Researcher: The target is a bacterial multi-ubiquitin domain-containing protein: MPDATHYPSPSEAPAGQDENPTVRHTVEIRVNKKPVDIKGPRVTGLEIKQAAIAQGVQIELDFVLSEELPSGESKVIGDADVVTVTKHSTFTAVADDDNS

The starting design is a 93-residue minibinder: SAKKKLNSFVNPDDVEEVVGYIVILDDAENPREVARDYMMLAEKYGISDLDIIVGLRLFAKEKGLDLKEQLKKFKKIQKLVKEIKAELAAAAQ

In silico complex, binder last:
Amino acid sequence: MPDATHYPSPSEAPAGQDENPTVRHTVEIRVNKKPVDIKGPRVTGLEIKQAAIAQGVQIELDFVLSEELPSGESKVIGDADVVTVTKHSTFTAVADDDNS
Amino acid sequence: SAKKKLNSFVNPDDVEEVVGYIVILDDAENPREVARDYMMLAEKYGISDLDIIVGLRLFAKEKGLDLKEQLKKFKKIQKLVKEIKAELAAAAQ
Repeated sequence: MPDATHYPSPSEAPAGQDENPTVRHTVEIRVNKKPVDIKGPRVTGLEIKQAAIAQGVQIELDFVLSEELPSGESKVIGDADVVTVTKHSTFTAVADDDNS
Repeated sequence: SAKKKLNSFVNPDDVEEVVGYIVILDDAENPREVARDYMMLAEKYGISDLDIIVGLRLFAKEKGLDLKEQLKKFKKIQKLVKEIKAELAAAAQ
């Protein structure tokens, strides 16, 4: 069956961080309390850190990223983890502990 | 809870992706483009309006969002999809 001319079944979507070929949309999130524009709604933890660095947030790519949930829970976001972001999404990126 | 009632043929991660378009609709510079992508993905994944409602409820709870606001955005995106489909039908004539 030719798949080049119409959208394939779900079995052709790659597993992982980018599951579809749709156009991404700019979403303003917060990283270390600073506004960061990112192409969402689905982004990886690495993409969040890259966007934050590019927009002047004082972090490095090896910092540990966490999403701060309204419940009070902090959820660690790995570089390859995909997260859905909104304008309410708040992240904290901090240096790894020296004695990790 | 409501995540357990999703159709067994529908991947919860796919539902969350599609729901994400609803959630960001009011922040988008081009809401019509968001609605087009929503329409295409929902159709591609076979996601129903019921799947969306369940997914919005779960997502709003997880992210601490106001469900009433998300449901209003769901109505907005459905209206945009209807307009897009009407335009496509008119262009085909």

Where do they meet?

Modeller: The site spans the target's His25, Pro41, Arg42 and Glu67 and the stretch from Thr84 to His88, a mix of strands and loops. The binder faces it with its first three helices. All structures and binding effects here are computed predictions, not measurements. Each step edits the binder and is compared with the parent sequence, the best design up to that point.

Researcher: In which direction does D27Y, in helix 1, push predicted binding?

Modeller: Sharply downward, so it is dropped. Asp27 lies against the target's Lys87 and forms a salt bridge with it. With tyrosine, no reliable pose emerges. A bulky, neutral ring probably cannot stand in for that charge pair.

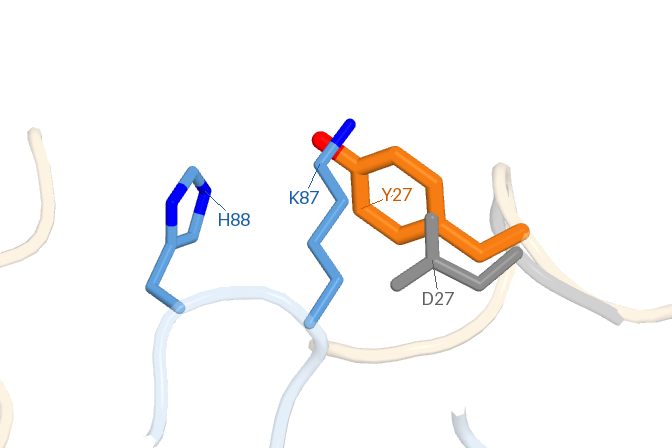
D27Y laid onto the parent's pose near the target's Lys87 and His88, with the old side chain gray, the new one orange and target residues blue. Here and below, any dashes link polar atoms that lie close in one sampled model; the text counts only contacts that most of the models share.

Researcher: Give me a call on S8P, in a loop: keep, cut, or indifferent?

Modeller: Keep; predicted binding improves. Neither residue makes steady target contact, and the binder's Asp37 stops resting on the target's Thr22, so contacts don't explain the gain. Proline may stiffen the loop.

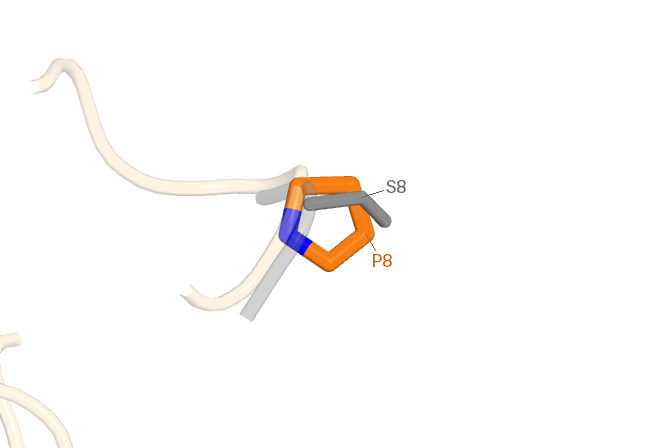
S8P, with no target residue close enough to draw.

Researcher: Relative to the parent sequence, is a variant with R57I in helix 3 and L88E in helix 4 predicted to be tighter or looser?

Modeller: Tighter, and both edits carry forward. Neither position holds a contact with the target before or after, but the pose shifts. The effect may be indirect, and neither edit can be credited alone.

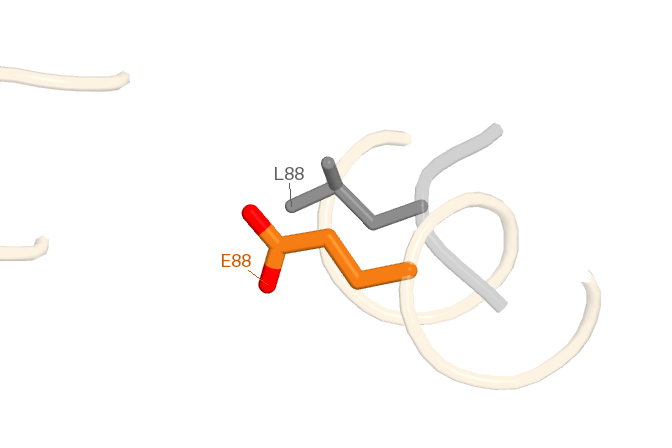
L88E, with no target residue within drawing range.

Researcher: Which way does E62H, in helix 3, move predicted binding?

Modeller: Downward, so the parent stands. Glu62 forms a salt bridge with the target's Lys75, whereas histidine only grazes its Leu69 and Pro70. Losing the charge pair probably costs more than the binder's Lys63 recovers by gaining a hydrogen bond to the backbone of the target's Thr84.

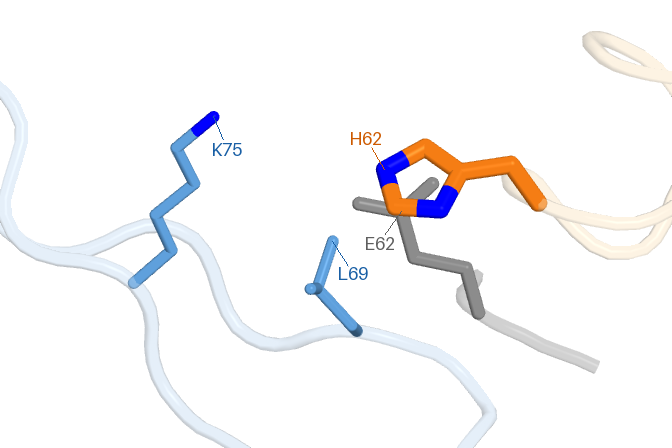
E62H beside the target's Leu69 and Lys75.

Researcher: What is your call on A2L in the opening loop, E33D in helix 2 and V54I in helix 3 together?

Modeller: Keep all three; modelled binding improves. Positions 2 and 54 have no steady target contact. Glu33 brushes the target's Pro21 and His25, and Asp33 brushes its Val23 and His25. The binder's Lys63 gains the backbone hydrogen bond to the target's Thr84, which may help, though it also appears with E62H. No single edit gets the credit.

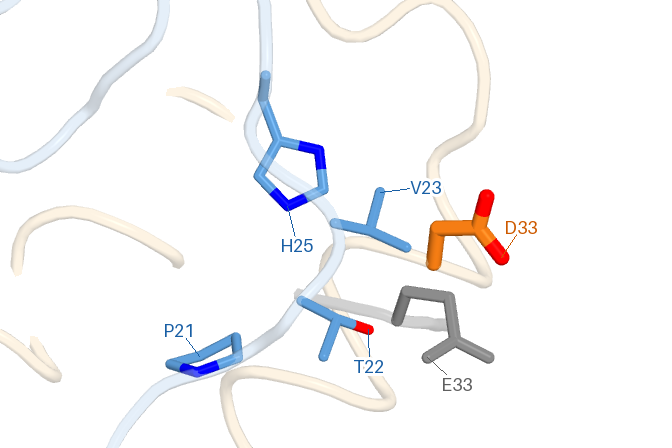
E33D near the target's Pro21, Thr22, Val23 and His25.

Researcher: Is the K73A variant, edited in helix 4, expected to be tighter or looser?

Modeller: Tighter, and it becomes the parent sequence. Neither side chain engages the target, so the contacts offer no reason. Alanine suits helices and may steady this one.

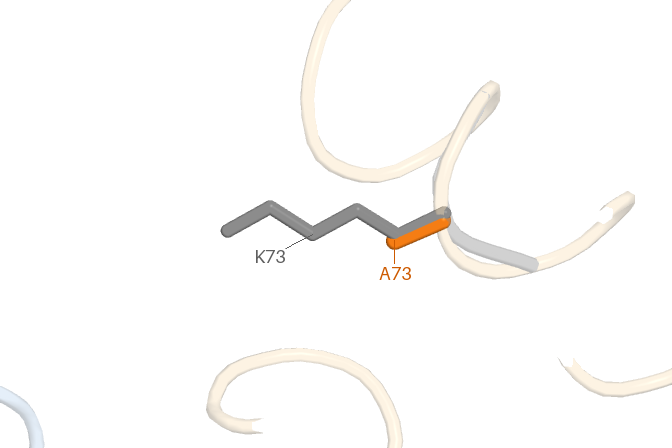
K73A, with no target residue near enough to show.

Researcher: Where does D13E, in helix 1, push predicted binding?

Modeller: Downward, so Asp13 stays. Its salt bridge with the target's Arg42 fades to a glancing contact with glutamate. The charge is unchanged, which suggests that side-chain length matters too.

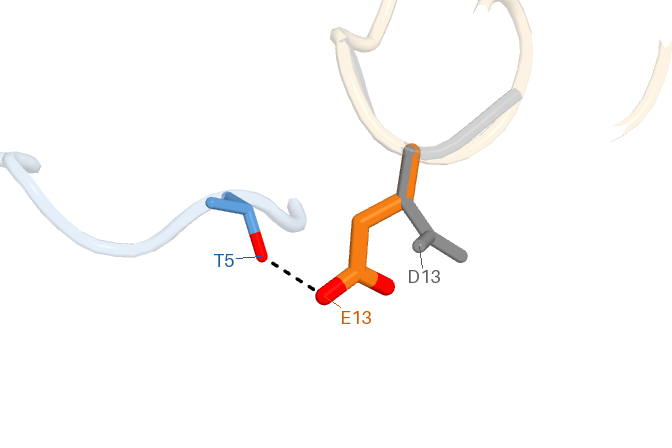
D13E near the target's Thr5, with the old binder laid onto the new pose.

Researcher: Keep, cut, or indifferent on G20D in helix 1 with E62D in helix 3?

Modeller: Cut; predicted binding worsens greatly. Gly20 skims the target's Pro41 and Thr84, and Glu62 by now only skims its Leu69, Pro70 and Lys75. The variant has no dependable pose. An aspartate may crowd the space glycine leaves open, but the edits cannot be separated.

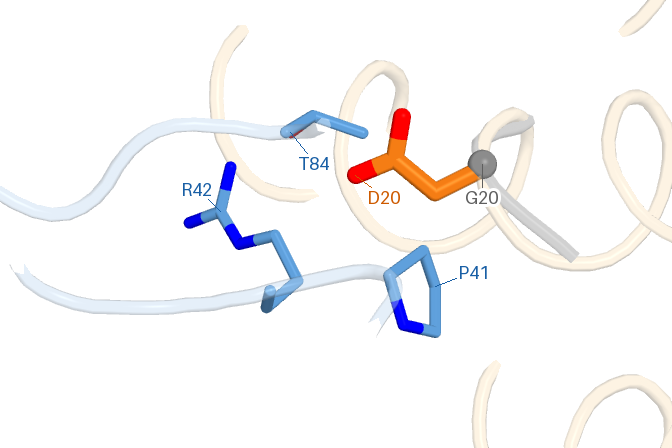
G20D laid onto the parent's pose near the target's Pro41, Arg42 and Thr84.

Researcher: Do E29Q, in a loop, and V34L and D37W, in helix 2, make a tighter or a looser binder in the prediction?

Modeller: Much looser, so none is kept. Val34 rests against the target's His25 and Asp37 hydrogen-bonds to it. Leu34 instead meets the target's Val23, and Trp37 its Pro21 and Val23. Position 29 trades a faint contact with the target's Thr26 for one with His25. Elsewhere the binder's Tyr21 leaves His25, Asp13 loses its salt bridge, and Glu16 loses its hydrogen bond to the target's Thr84. The added bulk seems to unsettle the wider interface.

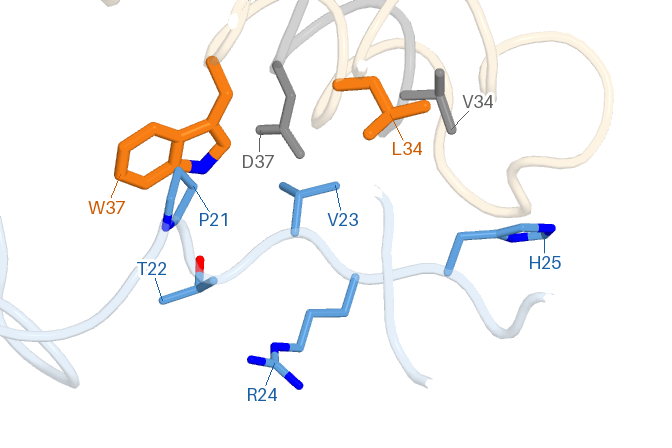
D37W and V34L beside the target's stretch from Pro21 to His25.

Researcher: In which direction does E16H, in helix 1, push modelled binding?

Modeller: Far downward, and it is discarded. Glu16 forms a salt bridge with the target's Arg42, and both lies against and hydrogen-bonds to its Thr84. Histidine keeps only the hydrogen bond. The binder's Glu17 picks up a salt bridge to Arg42, but apparently cannot compensate.

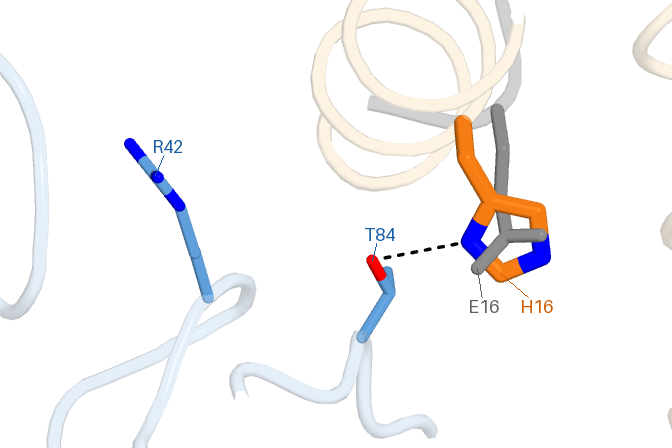
E16H with the target's Arg42 and Thr84.

Researcher: Give me a call on Y21T, also in helix 1.

Modeller: Cut; expected binding is far worse. Tyr21 lies against the target's His25 and Pro41, ring-shaped partners well suited to an aromatic. Threonine hardly reaches Pro41. The binder's Asp13 salt bridge and Lys63 backbone hydrogen bond go too, suggesting the ring helps seat the whole binder.

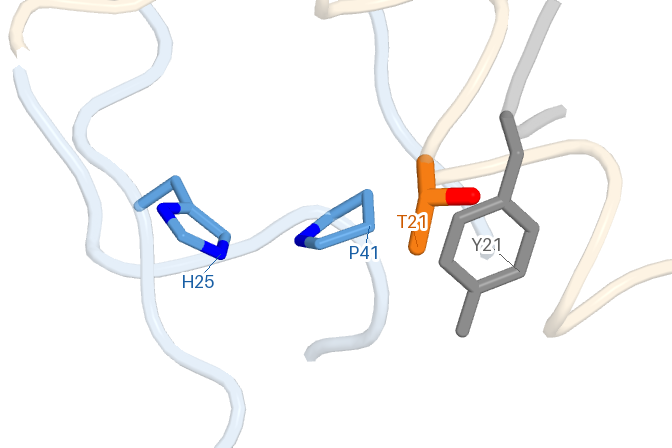
Y21T with the target's His25 and Pro41.

Researcher: With I24A in helix 1 and K63G in helix 3, is the predicted binding tighter or looser?

Modeller: Far looser, so the parent remains. Ile24 sits against the target's His25 and Pro41, while Lys63 forms a salt bridge with its Glu67 and hydrogen-bonds to its Thr84 backbone. The short replacements yield no trustworthy pose. Lost packing, lost charge or a helix weakened by glycine could each contribute.

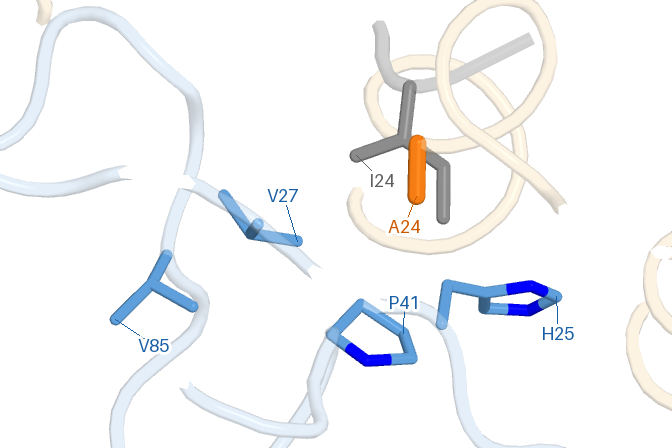
I24A near the target's His25, Val27, Pro41 and Val85.

Researcher: Which way do D27W, V34S and K63M, one in each of the first three helices, send predicted binding?

Modeller: Steeply downward, and all are dropped. They replace the binder's partners for the target's Lys87, His25 and Glu67, respectively, and no convincing pose results. That agrees with D27Y, though the blame here cannot be assigned.

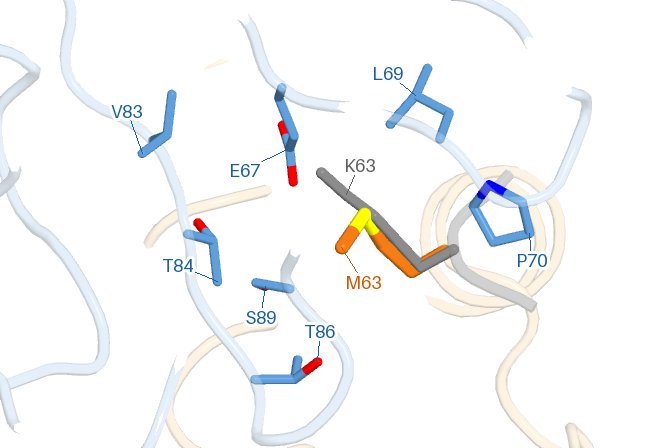
K63M among the target's Glu67, Leu69, Thr84 and Thr86.

Researcher: Keep, cut, or indifferent on L65T, in the loop after helix 3?

Modeller: Cut; computed binding worsens greatly. Leu65 leans on the target's His88, whereas threonine holds no steady contact. It is probably too short and polar to cover that ring.

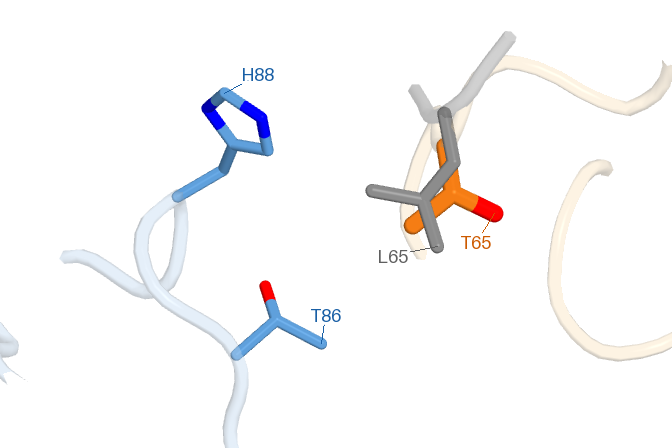
L65T near the target's Thr86 and His88.

Researcher: Is a variant with D13Q, E16D and V23Q, all in helix 1, predicted tighter or looser than the parent sequence?

Modeller: Much looser, so it is set aside. Gln13 and Asp16 both lack their predecessors' salt bridges to the target's Arg42, and Asp16 has only a faint contact with its Thr84. Gln23 meets the target's Thr86 as Val23 does, and the binder's Ile24 gains contact with the target's Val27. The lost salt bridges are the likely cause, consistent with D13E and E16H.

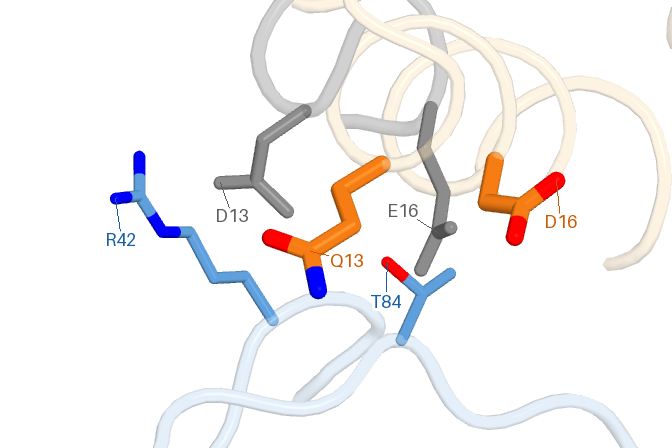
E16D and D13Q near the target's Arg42 and Thr84.

Researcher: Where does E17L, in helix 1, take predicted binding?

Modeller: Downward, so Glu17 stays. Both side chains lie against the target's Arg42, but with leucine the binder's Asp13 loses its salt bridge. An acidic neighbour may help hold the arginine in place.

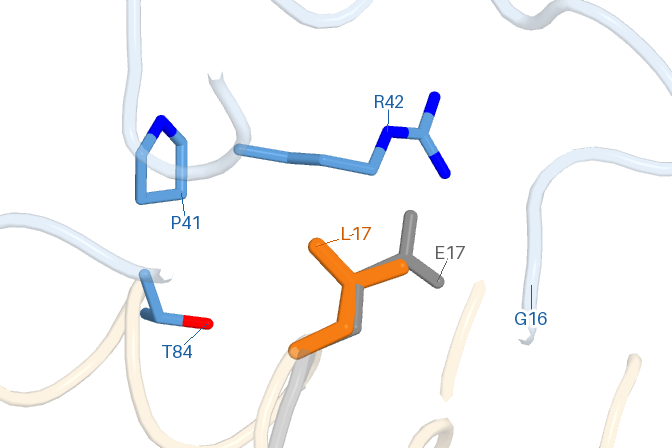
E17L near the target's Pro41, Arg42 and Thr84, with the old binder laid onto the new pose.

Researcher: What is your call on F59I, in helix 3?

Modeller: Cut; modelled binding is far worse. Phe59 covers the target's Thr84 and Thr86, while isoleucine reaches only Thr84, and the binder's Asp13 salt bridge is lost again. Being hydrophobic seems insufficient without the ring's breadth.

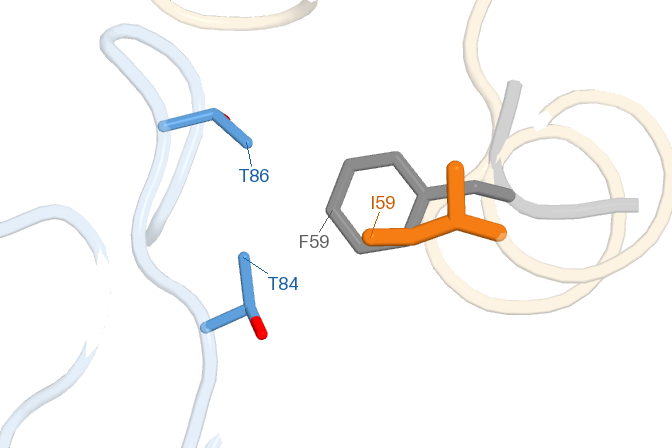
F59I with the target's Thr84 and Thr86.

Researcher: With Y21R in helix 1, plus D33F and V34Y in helix 2, is the binder expected to be tighter or looser?

Modeller: Far looser, and none carries forward. All three original residues meet the target's His25, Asp33 only lightly, and Tyr21 also covers its Pro41. The variant finds no reliable pose. Losing the tyrosine, as in Y21T, and crowding His25 are both plausible reasons.

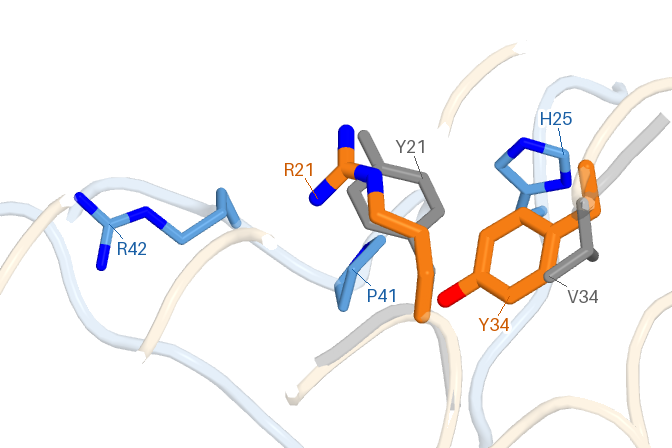
Y21R and V34Y laid onto the parent's pose near the target's His25, Pro41 and Arg42.

Researcher: Which design comes out best overall?

Modeller: The one carrying A2L, S8P, E33D, V54I, R57I, K73A and L88E: SLKKKLNPFVNPDDVEEVVGYIVILDDAENPRDVARDYMMLAEKYGISDLDIIIGLILFAKEKGLDLKEQLKAFKKIQKLVKEIKAEEAAAAQ

It is predicted to bind far better than the start, and its modelled interface is confident.

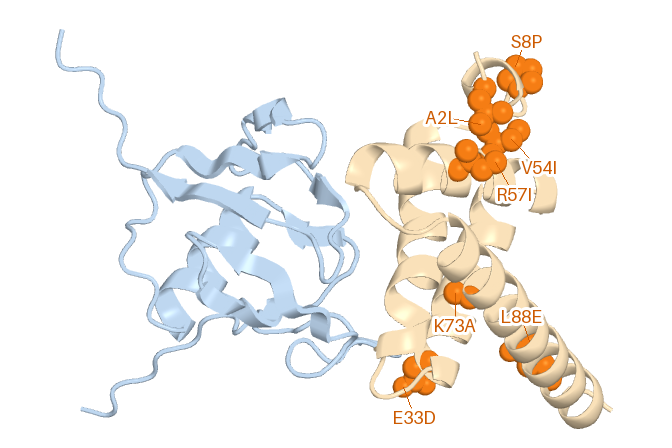
The final complex, with the target pale blue, the binder pale orange and side chains that differ from the start as orange spheres.

Researcher: What does this target want from a binder?

Modeller: The predictions favor a nonpolar centre edged with matched charges. The binder's Tyr21 and Ile24 cover the target's His25 and Pro41, with Val34 and a hydrogen bond from Asp37 also engaging His25. Its Phe59 spans the target's Thr84 and Thr86, Val23 adds to Thr86, and Leu65 meets the target's His88. Around these, the target's Arg42 favors the acidic Asp13, Glu16 and Glu17, its Lys87 favors Asp27, and its Glu67 pairs with Lys63. An acid at binder position 62, near the target's Lys75, also fares better than histidine. The evidence is weaker for binder positions 20, 23, 24, 34, 37 and 63, which change only alongside others.

The predictions argue against shrinking Tyr21, Phe59 or Leu65, removing the paired charges or altering their reach, and adding bulk around the target's His25. They favor preserving that face and varying positions with little or no target contact, where all the predicted gains arise.